A single methionine gives this site its character. It lay on a helix, nonpolar and exposed, with small serines around it, and in the starting design a leucine, a tryptophan and a tyrosine from the antibody heavy chain all met it. The target was an ABM domain-containing protein from Bacillaceae, and the sequence used here may be only one domain of it. The binder was an antibody Fv, with the heavy chain variable domain called HC and the light chain variable domain LC. Every structure and every outcome below came from computation; nothing here has been measured at the bench.

Target sequence: MNDEITVFMEYKIKAEFDEQYKTLMNSISSKLNAGGAADVHWYKAADQDSLYVEFFKVETYSMYLSLKEARLQKDVPVYSKLHEMIDGGAAKLHCWAFIKQNLEGKD

Starting binder, HC then LC: VH: QVQLQQSGAEVKKPGESLKISCEASGYSSTLFWIGWVRQMPGKGLEWMGIILIADSYTRYSPPFQGQVTITADRSITTAYLEWSSLKASDTAMYYCARDVNRGFGGHFDPWGQGTLVTVSS VL: DIQMTQSPDSLAVSLGERATINCESSQTLHYVDDEFKLLAWYQQKPGQPPKLLISWGDELASGVPDRFSGSGSGTSFTLTISSLQAEDVAVYYCQQFFSPPVTFGQGTRLEIK

Predicted complex (target, then binder):
């Protein structure tokens, strides 16, 4: 049984890129869907300026690793463009993978 | 340098099964996406589907869903295209190719040399 | 699905002259203000697999001569060969990778006049 992976991508966007980043996020969401990601959600931190989180699901851990590799390398132009907008560059793009745990719902 | 080597040409009869292969070399990881493309005689290129070698995660183009099976053997870094019952209309050249955008609906480089499949009575 | 239509279906061009191949998509292949066009061009010589020429609308693939160029935006894209050489006789395909399933144009046959 393959475990579905919940992925978090977290980064802070430079203030001067706020509007351009919104346009880029449309492209990122489209590429995630094309790559088989599901339930793509996008959040801005309520308590930190310009901090954003992407939240989505991929079907396997290997899909997560492939996506992470693409996000951290400069050979995918959409993601390379994102690195230019991140405060501190690609080194400040943080990525985590989680496996949903089930709370026991008996009673 | 990534290279894709496909299995040899096949001549088959309608109703027979077939499995053709695409072996990848020149890299150190199984995080490798292989797409399959059909080219019918005298026709253009048709994307059939894609597979991640590492775990055999697959996606098909809708016309090919249920018509072929794409599989992989990660121990030899090889993708396969399989028919359970060939039809004369399956006569075509079949290419494998690497998705350079790592499965994100990308474009392809490099391509395998192709496998000609001929299905006739 | 995004439909890709090439024109002309075939053309003949004299050696050393410019060849122009057009590709039209049924919807735009980039987001507003995004400079990256999600379109590729391939060359297929007789008896050979396709070979990537151009990615992202205008990026020349490694080892491809600089007489090849890509241009265009929105739904209209062009492959240009500035000075046709004999080895350029082939069928040329455009391909969108904006939205799955990825789709190809029907191909354009280029011949020496």

Residues were numbered sequentially along each chain, not by an antibody scheme. The methionine was target Met63. HC Leu52, Trp33 and Tyr57 rested against it, while HC Asp55 hydrogen-bonded to target Thr60. On another side of the site, HC CDR3 reached target Lys31 and Gly35, and LC CDR1 lay along the helix that carried target Pro77 and Lys81. The starting design was the first baseline.

### Variant 1: LC Phe36Glu

Consequence of LC Phe36Glu: weakened binding, by prediction. The baseline stayed as it was.

LC Phe36 sat in CDR1, with its ring against target Pro77 and Lys81. Glu36 kept the contact with Pro77 but lost the one with Lys81, and no salt bridge to that lysine appeared. Elsewhere, the backbone hydrogen bonds from HC Phe104 and Gly105 to target Lys31 disappeared, as did the contact between LC Tyr31 and target Asn26. A likely reason is that a charged, non-aromatic side chain was a poor substitute for a phenyl ring beside a proline.

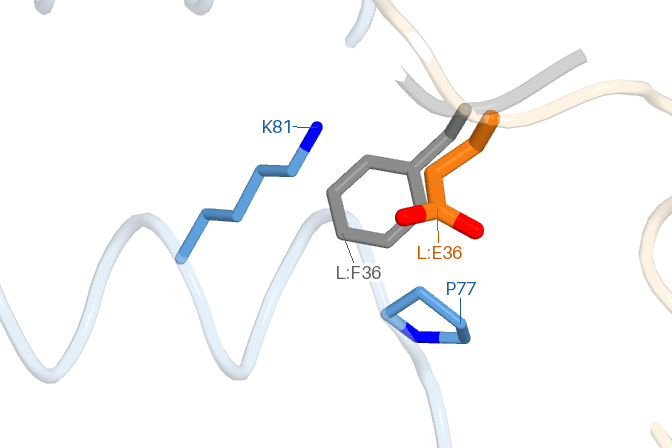
LC Phe36Glu, with the old side chain in gray, the new one in orange, and target Pro77 and Lys81 in blue. The close-ups each come from a single predicted structure, whose polar contacts are dashed; the text goes by what most predictions agree on, which may be fewer bonds.

### Variant 2: HC Arg102Gly

With HC Arg102Gly, the binder likely ranked above the baseline. The mutation was carried forward.

HC Arg102, in CDR3, had lain against target Glu69 and Ala70 and formed salt bridges with target Glu69 and Asp75. Gly102 gave all of that up and kept only a marginal contact with target Ser66. LC Asp34 gained a contact with target Thr23. The contacts do not explain this result: on paper the variant lost far more than it gained. It shows that a visible salt bridge is no guarantee of a predicted benefit.

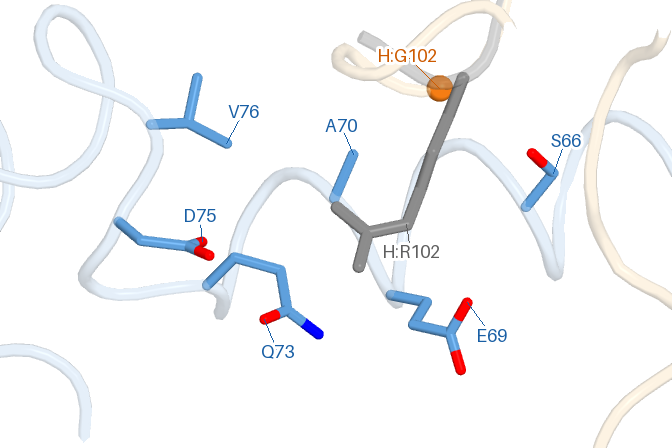
HC Arg102Gly near target Ser66, Glu69, Ala70, Gln73, Asp75 and Val76.

### Variant 3: HC Leu52Gly

Probably, HC Leu52Gly left the binder holding the target far less tightly. The baseline was unchanged.

HC Leu52, in CDR2, had covered target Ser62 and Met63. For the glycine variant the model gave no pose reliable enough to read contacts from, so only the old ones can be described. Glycine has no side chain to offer, and the likely cost was the nonpolar cover that leucine had given Met63.

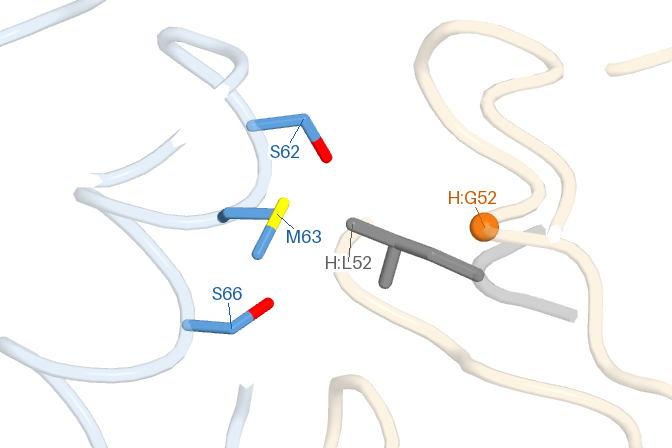
HC Leu52Gly beside target Ser62, Met63 and Ser66.

### Variant 4: HC Leu31Ala, HC Gly105Arg and LC Asp34Pro

After HC Leu31Ala, HC Gly105Arg and LC Asp34Pro together, the binder was predicted to bind far more loosely. None of the mutations was kept.

In the baseline, HC Leu31 in CDR1 touched target Ser62 and Leu65. HC Gly105 in CDR3 ran close to target Lys31, Ala34 and Gly35 with only light contact. LC Asp34 in CDR1 met target Thr23 and hydrogen-bonded to target Ser27. The new pose was too uncertain to show what replaced these contacts. The mutations shortened a nonpolar side chain, put a large charged one where there had been none, and removed an acid, and this variant alone cannot say which of them did the damage.

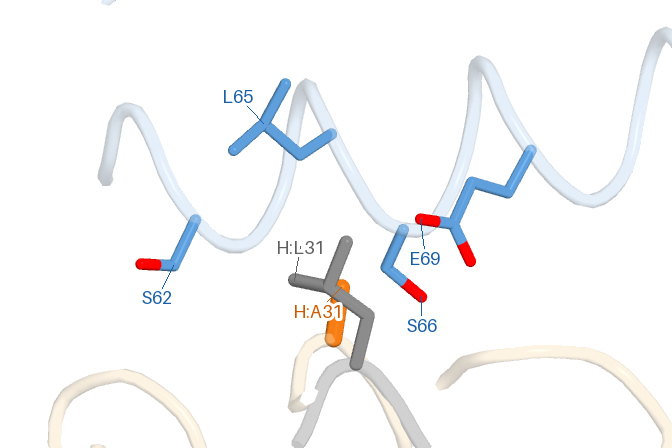
HC Leu31Ala near target Ser62, Leu65, Ser66 and Glu69.

### Variant 5: LC Glu59Arg

Consequence of LC Glu59Arg: strengthened binding, as modelled. The mutation joined the baseline.

LC Glu59, in CDR2, had only grazed target Pro77. Arg59 lay against that proline more fully, and LC Tyr31 gained a contact with target Lys31. There were losses too: the hydrogen bond from HC Arg59 to the backbone of target Ala34, and the contacts of LC Tyr31 with Asn26 and of LC Asp34 with Thr23. The longer arginine side chain probably helped by covering more of Pro77, though the contact changes as a whole were mixed.

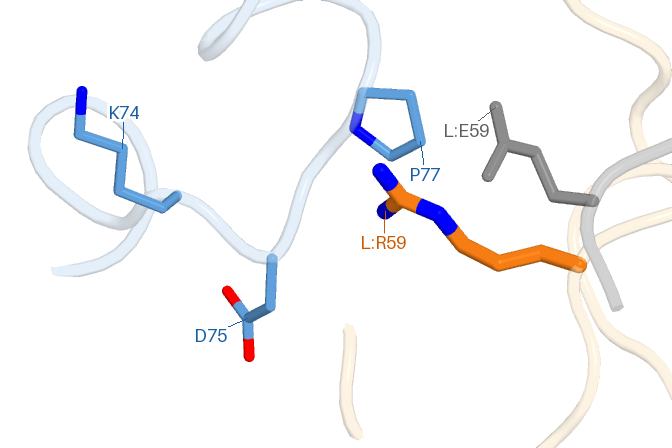
LC Glu59Arg beside target Lys74, Asp75 and Pro77.

### Variant 6: HC Asn101Glu, HC Phe104Leu and LC Leu38Val

With HC Asn101Glu, HC Phe104Leu and LC Leu38Val, the binder likely ranked above the baseline. All three mutations were carried forward.

HC Asn101, in CDR3, had made only slight contact with target Lys31; Glu101 formed a salt bridge with it. HC Phe104, in the same loop, had touched target Gly35, Gly36 and Met63, and Leu104 kept the glycines but not the methionine. LC residue 38, in CDR1, had no lasting contact with the target before or after. The new pairing of opposite charges at Lys31 is the most plausible source of the gain, but the mutations were not tested separately.

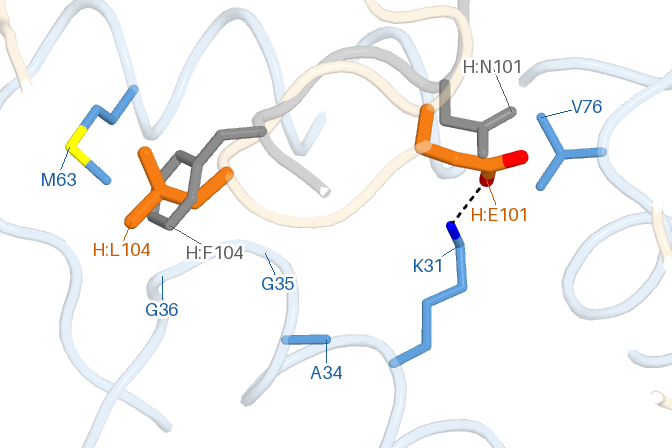
HC Phe104Leu and HC Asn101Glu around target Lys31, Ala34, Gly35, Gly36, Met63 and Val76.

### Variant 7: HC Arg59Ser, LC Phe36Leu and LC Phe97Leu

Probably, HC Arg59Ser, LC Phe36Leu and LC Phe97Leu left the binder holding the target far less tightly. The baseline stood.

HC Arg59, in CDR2, had formed a salt bridge with target Glu59; Ser59 made no lasting contact. LC Phe36 now reached target Leu24, Pro77, Val78 and Lys81, and Leu36 kept all of these but Leu24. LC Phe97, in CDR3, had brushed target Ala34, and Leu97 did not hold even that. Contacts from HC Leu104 to Gly36 and from LC Glu35 to Lys81 also went. Losing both a charge pair and aromatic surface probably hurt, but the shares cannot be divided.

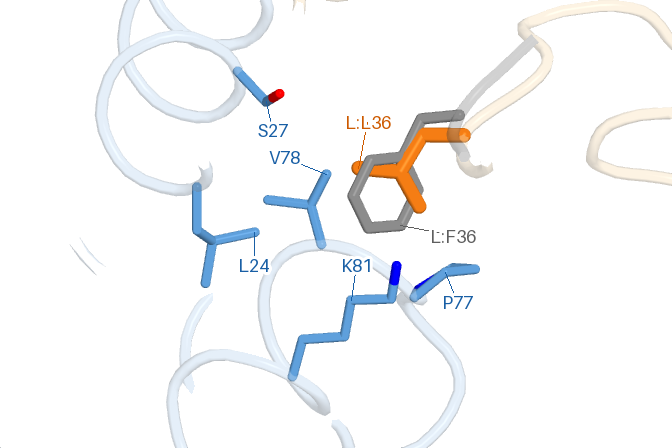
LC Phe36Leu near target Leu24, Ser27, Pro77, Val78 and Lys81.

### Variant 8: HC Asp55Glu

After HC Asp55Glu, the binder was expected to bind more loosely. The baseline kept its aspartate.

HC Asp55, in CDR2, hydrogen-bonded to target Thr60 and touched Ser62. Glu55 touched both residues and hydrogen-bonded to Ser62, including its backbone, but no longer to Thr60. The charge was the same and the side chain one carbon longer. The new bonding to Ser62 apparently did not make up for what was lost at Thr60, though the contacts alone would not have forecast a decline.

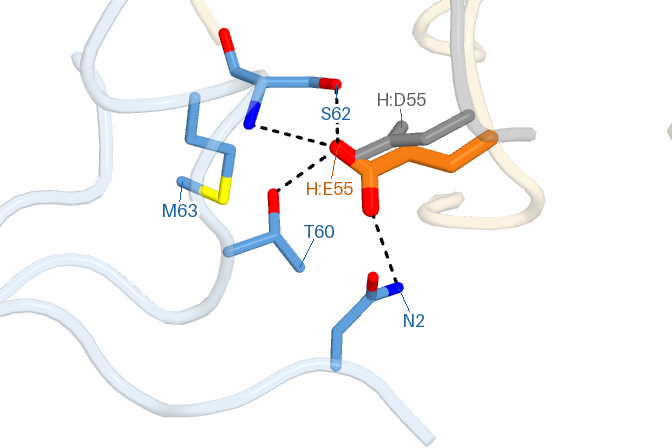
HC Asp55Glu beside target Asn2, Thr60, Ser62 and Met63.

### Variant 9: HC Asp55Glu, HC Gly102Pro and LC Phe36Pro

Consequence of HC Asp55Glu, HC Gly102Pro and LC Phe36Pro: greatly weakened predicted binding. Nothing was carried forward.

HC Asp55 and LC Phe36 had the baseline contacts already described, and the backbone of HC Gly102 hydrogen-bonded to target Ser66. The model settled on no trustworthy pose for the variant, so the new contacts are unknown. Asp55Glu alone had brought a smaller predicted loss, which suggests that at least one of the prolines added to the harm. Which one remains open.

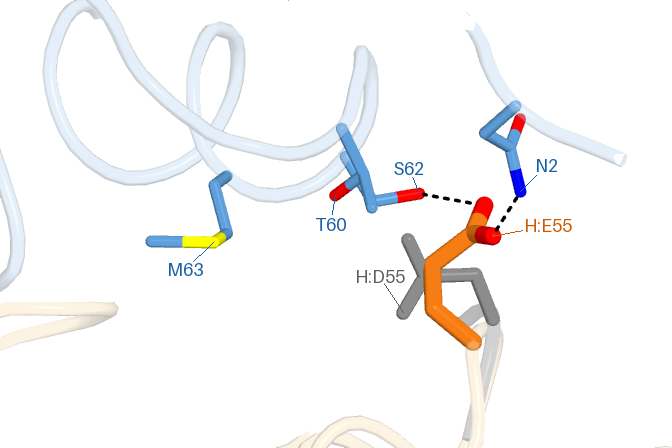
HC Asp55Glu, from the combined variant, near target Asn2, Thr60, Ser62 and Met63.

### Variant 10: HC Tyr57His, HC Leu104Tyr and LC Glu35Thr

With HC Tyr57His, HC Leu104Tyr and LC Glu35Thr, the binder likely ranked alongside the baseline, which was retained.

HC Tyr57, in CDR2, lost its hydrogen bond to target Glu59 on becoming histidine, but still touched Glu59 and Met63 and added Thr60. HC Tyr104 regained the contact with Met63, hydrogen-bonded to Glu59, and paired with Gly35 backbone to backbone. LC Glu35, in CDR1, had held target Lys81 in a salt bridge, and Thr35 hardly reached it. The salt bridge between HC Arg59 and Glu59 also vanished. The polar contacts gained by Tyr104 may have offset the lost charge pairs.

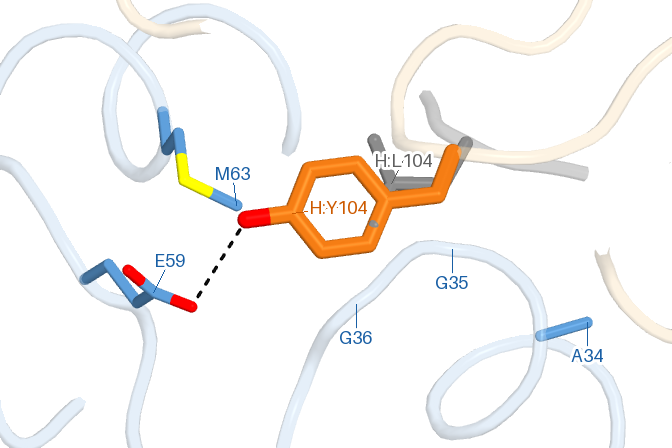
HC Leu104Tyr around target Ala34, Gly35, Gly36, Glu59 and Met63.

### Variant 11: HC Gly105Tyr

Probably, HC Gly105Tyr left the binder holding the target just as tightly. The baseline kept glycine.

HC Gly105 had paired backbone to backbone with target Ala34. Tyr105 exchanged that hydrogen bond for side-chain contact with the same alanine. The added aromatic surface probably made up for the lost bond, leaving no predicted advantage either way.

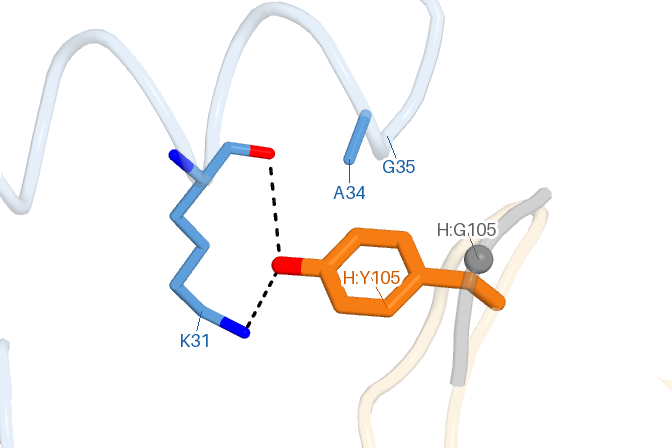
HC Gly105Tyr near target Lys31, Ala34 and Gly35.

### Variant 12: HC Leu52Phe

After HC Leu52Phe, the binder was predicted to bind much more loosely. Leucine remained in the baseline.

Phe52 still touched target Ser62, but it met Ser66 in place of Met63. HC Trp33 lost its contact with Met63 as well. Phenylalanine is nonpolar too, so the difference was probably one of size and shape: the bulkier ring did not take leucine's place against the methionine.

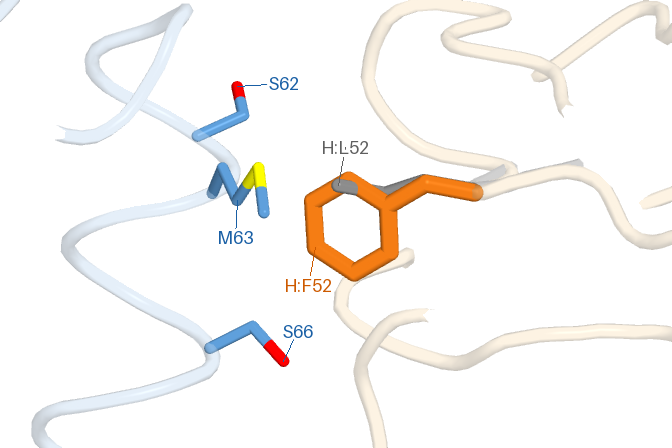
HC Leu52Phe beside target Ser62, Met63 and Ser66.

### Variant 13: HC Leu52Tyr, HC Asp55Glu and LC Phe36Leu

Consequence of HC Leu52Tyr, HC Asp55Glu and LC Phe36Leu: binding weakened by a large margin, as predicted. The baseline did not change.

The whole binder shifted on the target. Tyr52 met Leu65 and Ser66 instead of Ser62 and Met63. Glu55 touched Ser62 and Leu65 without the hydrogen bond to Thr60, and LC Leu36 kept only Pro77 and Val78. HC Leu31 moved from Leu65 to Glu69, HC Trp33 left Met63 for Glu69 and Ala70, and HC Tyr57 lost its bond to Glu59. Met63 again lost its nonpolar cover, a likely part of the cost, but the mutations cannot be separated.

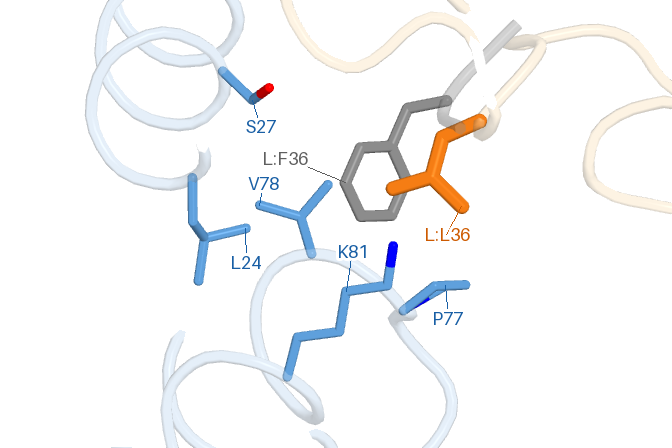
LC Phe36Leu, from the combined variant, near target Leu24, Ser27, Pro77, Val78 and Lys81.

### Variant 14: HC Leu104Gln, LC Asp33Thr and LC Phe97Leu

With HC Leu104Gln, LC Asp33Thr and LC Phe97Leu, the binder likely ranked below the baseline, which was kept.

Gln104 touched target Lys31, Gly35 and Leu67 and hydrogen-bonded to Tyr79, but left Gly36. LC Asp33, in CDR1, had touched Thr23 and formed a salt bridge with Lys81; Thr33 held neither. LC Leu97 lost the faint contact with Ala34. HC Arg59 exchanged its salt bridge with Glu59 for a hydrogen bond to the backbone of Gly35, HC Tyr57 lost its bond to Glu59, and LC Val32 gained Thr23. The lost charge pairs probably outweighed the new polar contacts.

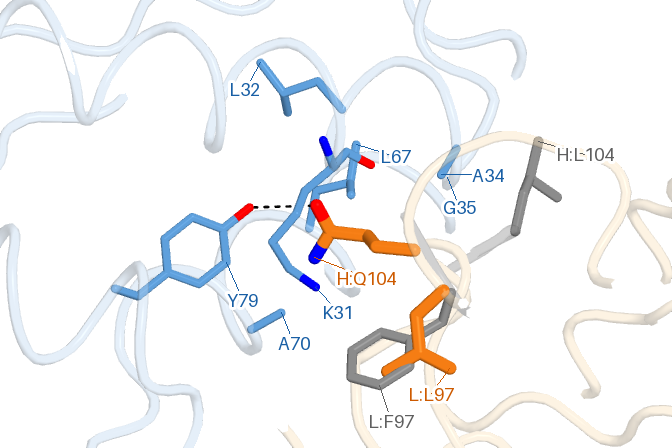
HC Leu104Gln and LC Phe97Leu, with the old binder laid onto the new pose, near target Lys31, Leu32, Ala34, Gly35, Leu67, Ala70 and Tyr79.

### The final design

The overall best was the baseline set by HC Asn101Glu, HC Phe104Leu and LC Leu38Val, added to HC Arg102Gly and LC Glu59Arg. It was predicted to bind far better than the starting design, with a confidently modelled interface.

Final binder, HC then LC: VH: QVQLQQSGAEVKKPGESLKISCEASGYSSTLFWIGWVRQMPGKGLEWMGIILIADSYTRYSPPFQGQVTITADRSITTAYLEWSSLKASDTAMYYCARDVEGGLGGHFDPWGQGTLVTVSS VL: DIQMTQSPDSLAVSLGERATINCESSQTLHYVDDEFKVLAWYQQKPGQPPKLLISWGDRLASGVPDRFSGSGSGTSFTLTISSLQAEDVAVYYCQQFFSPPVTFGQGTRLEIK

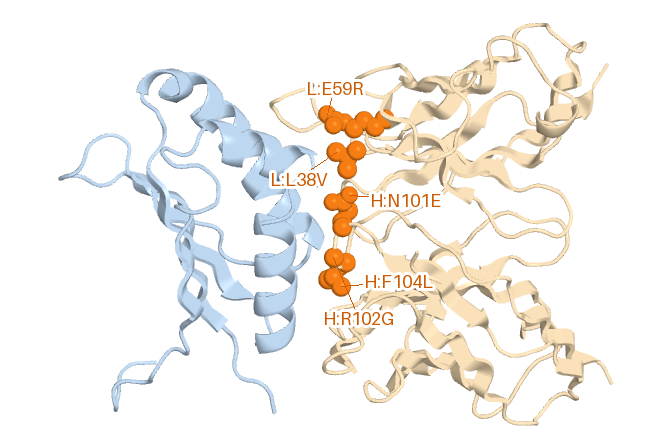
The whole final complex, with the target in pale blue, the binder in pale orange, and the side chains that differ from the start as orange spheres.

### What this target wanted from a binder

The predictions favored a snug nonpolar side chain over Met63. HC Leu52 was the clearest case: glycine and phenylalanine each carried a large predicted cost alone, and tyrosine appeared in a combination that fared as badly. Beside it, HC Asp55 was favored over glutamate, which was predicted to be worse alone.

Along Pro77 and Lys81, the predictions favored an aromatic residue at LC 36. Glutamate was worse alone, while leucine and proline appeared only in losing combinations. LC Arg59 was favored over glutamate against the same proline.

Charge appeared to help when it matched the target: an acid at HC 101 for Lys31, acids at LC 33 and 35 for Lys81, and HC Arg59 for Glu59. That support was indirect, since none of these was tested alone, and the variant that replaced LC Glu35 held level. HC Arg102 was the caution, because glycine was favored there despite the lost salt bridges.

HC 105 accepted glycine or tyrosine, and HC 104 seemed tolerant of leucine or tyrosine, though changes there always came with others. Above all, the predictions advised against uncovering Met63, replacing the LC 36 ring, or lengthening HC Asp55.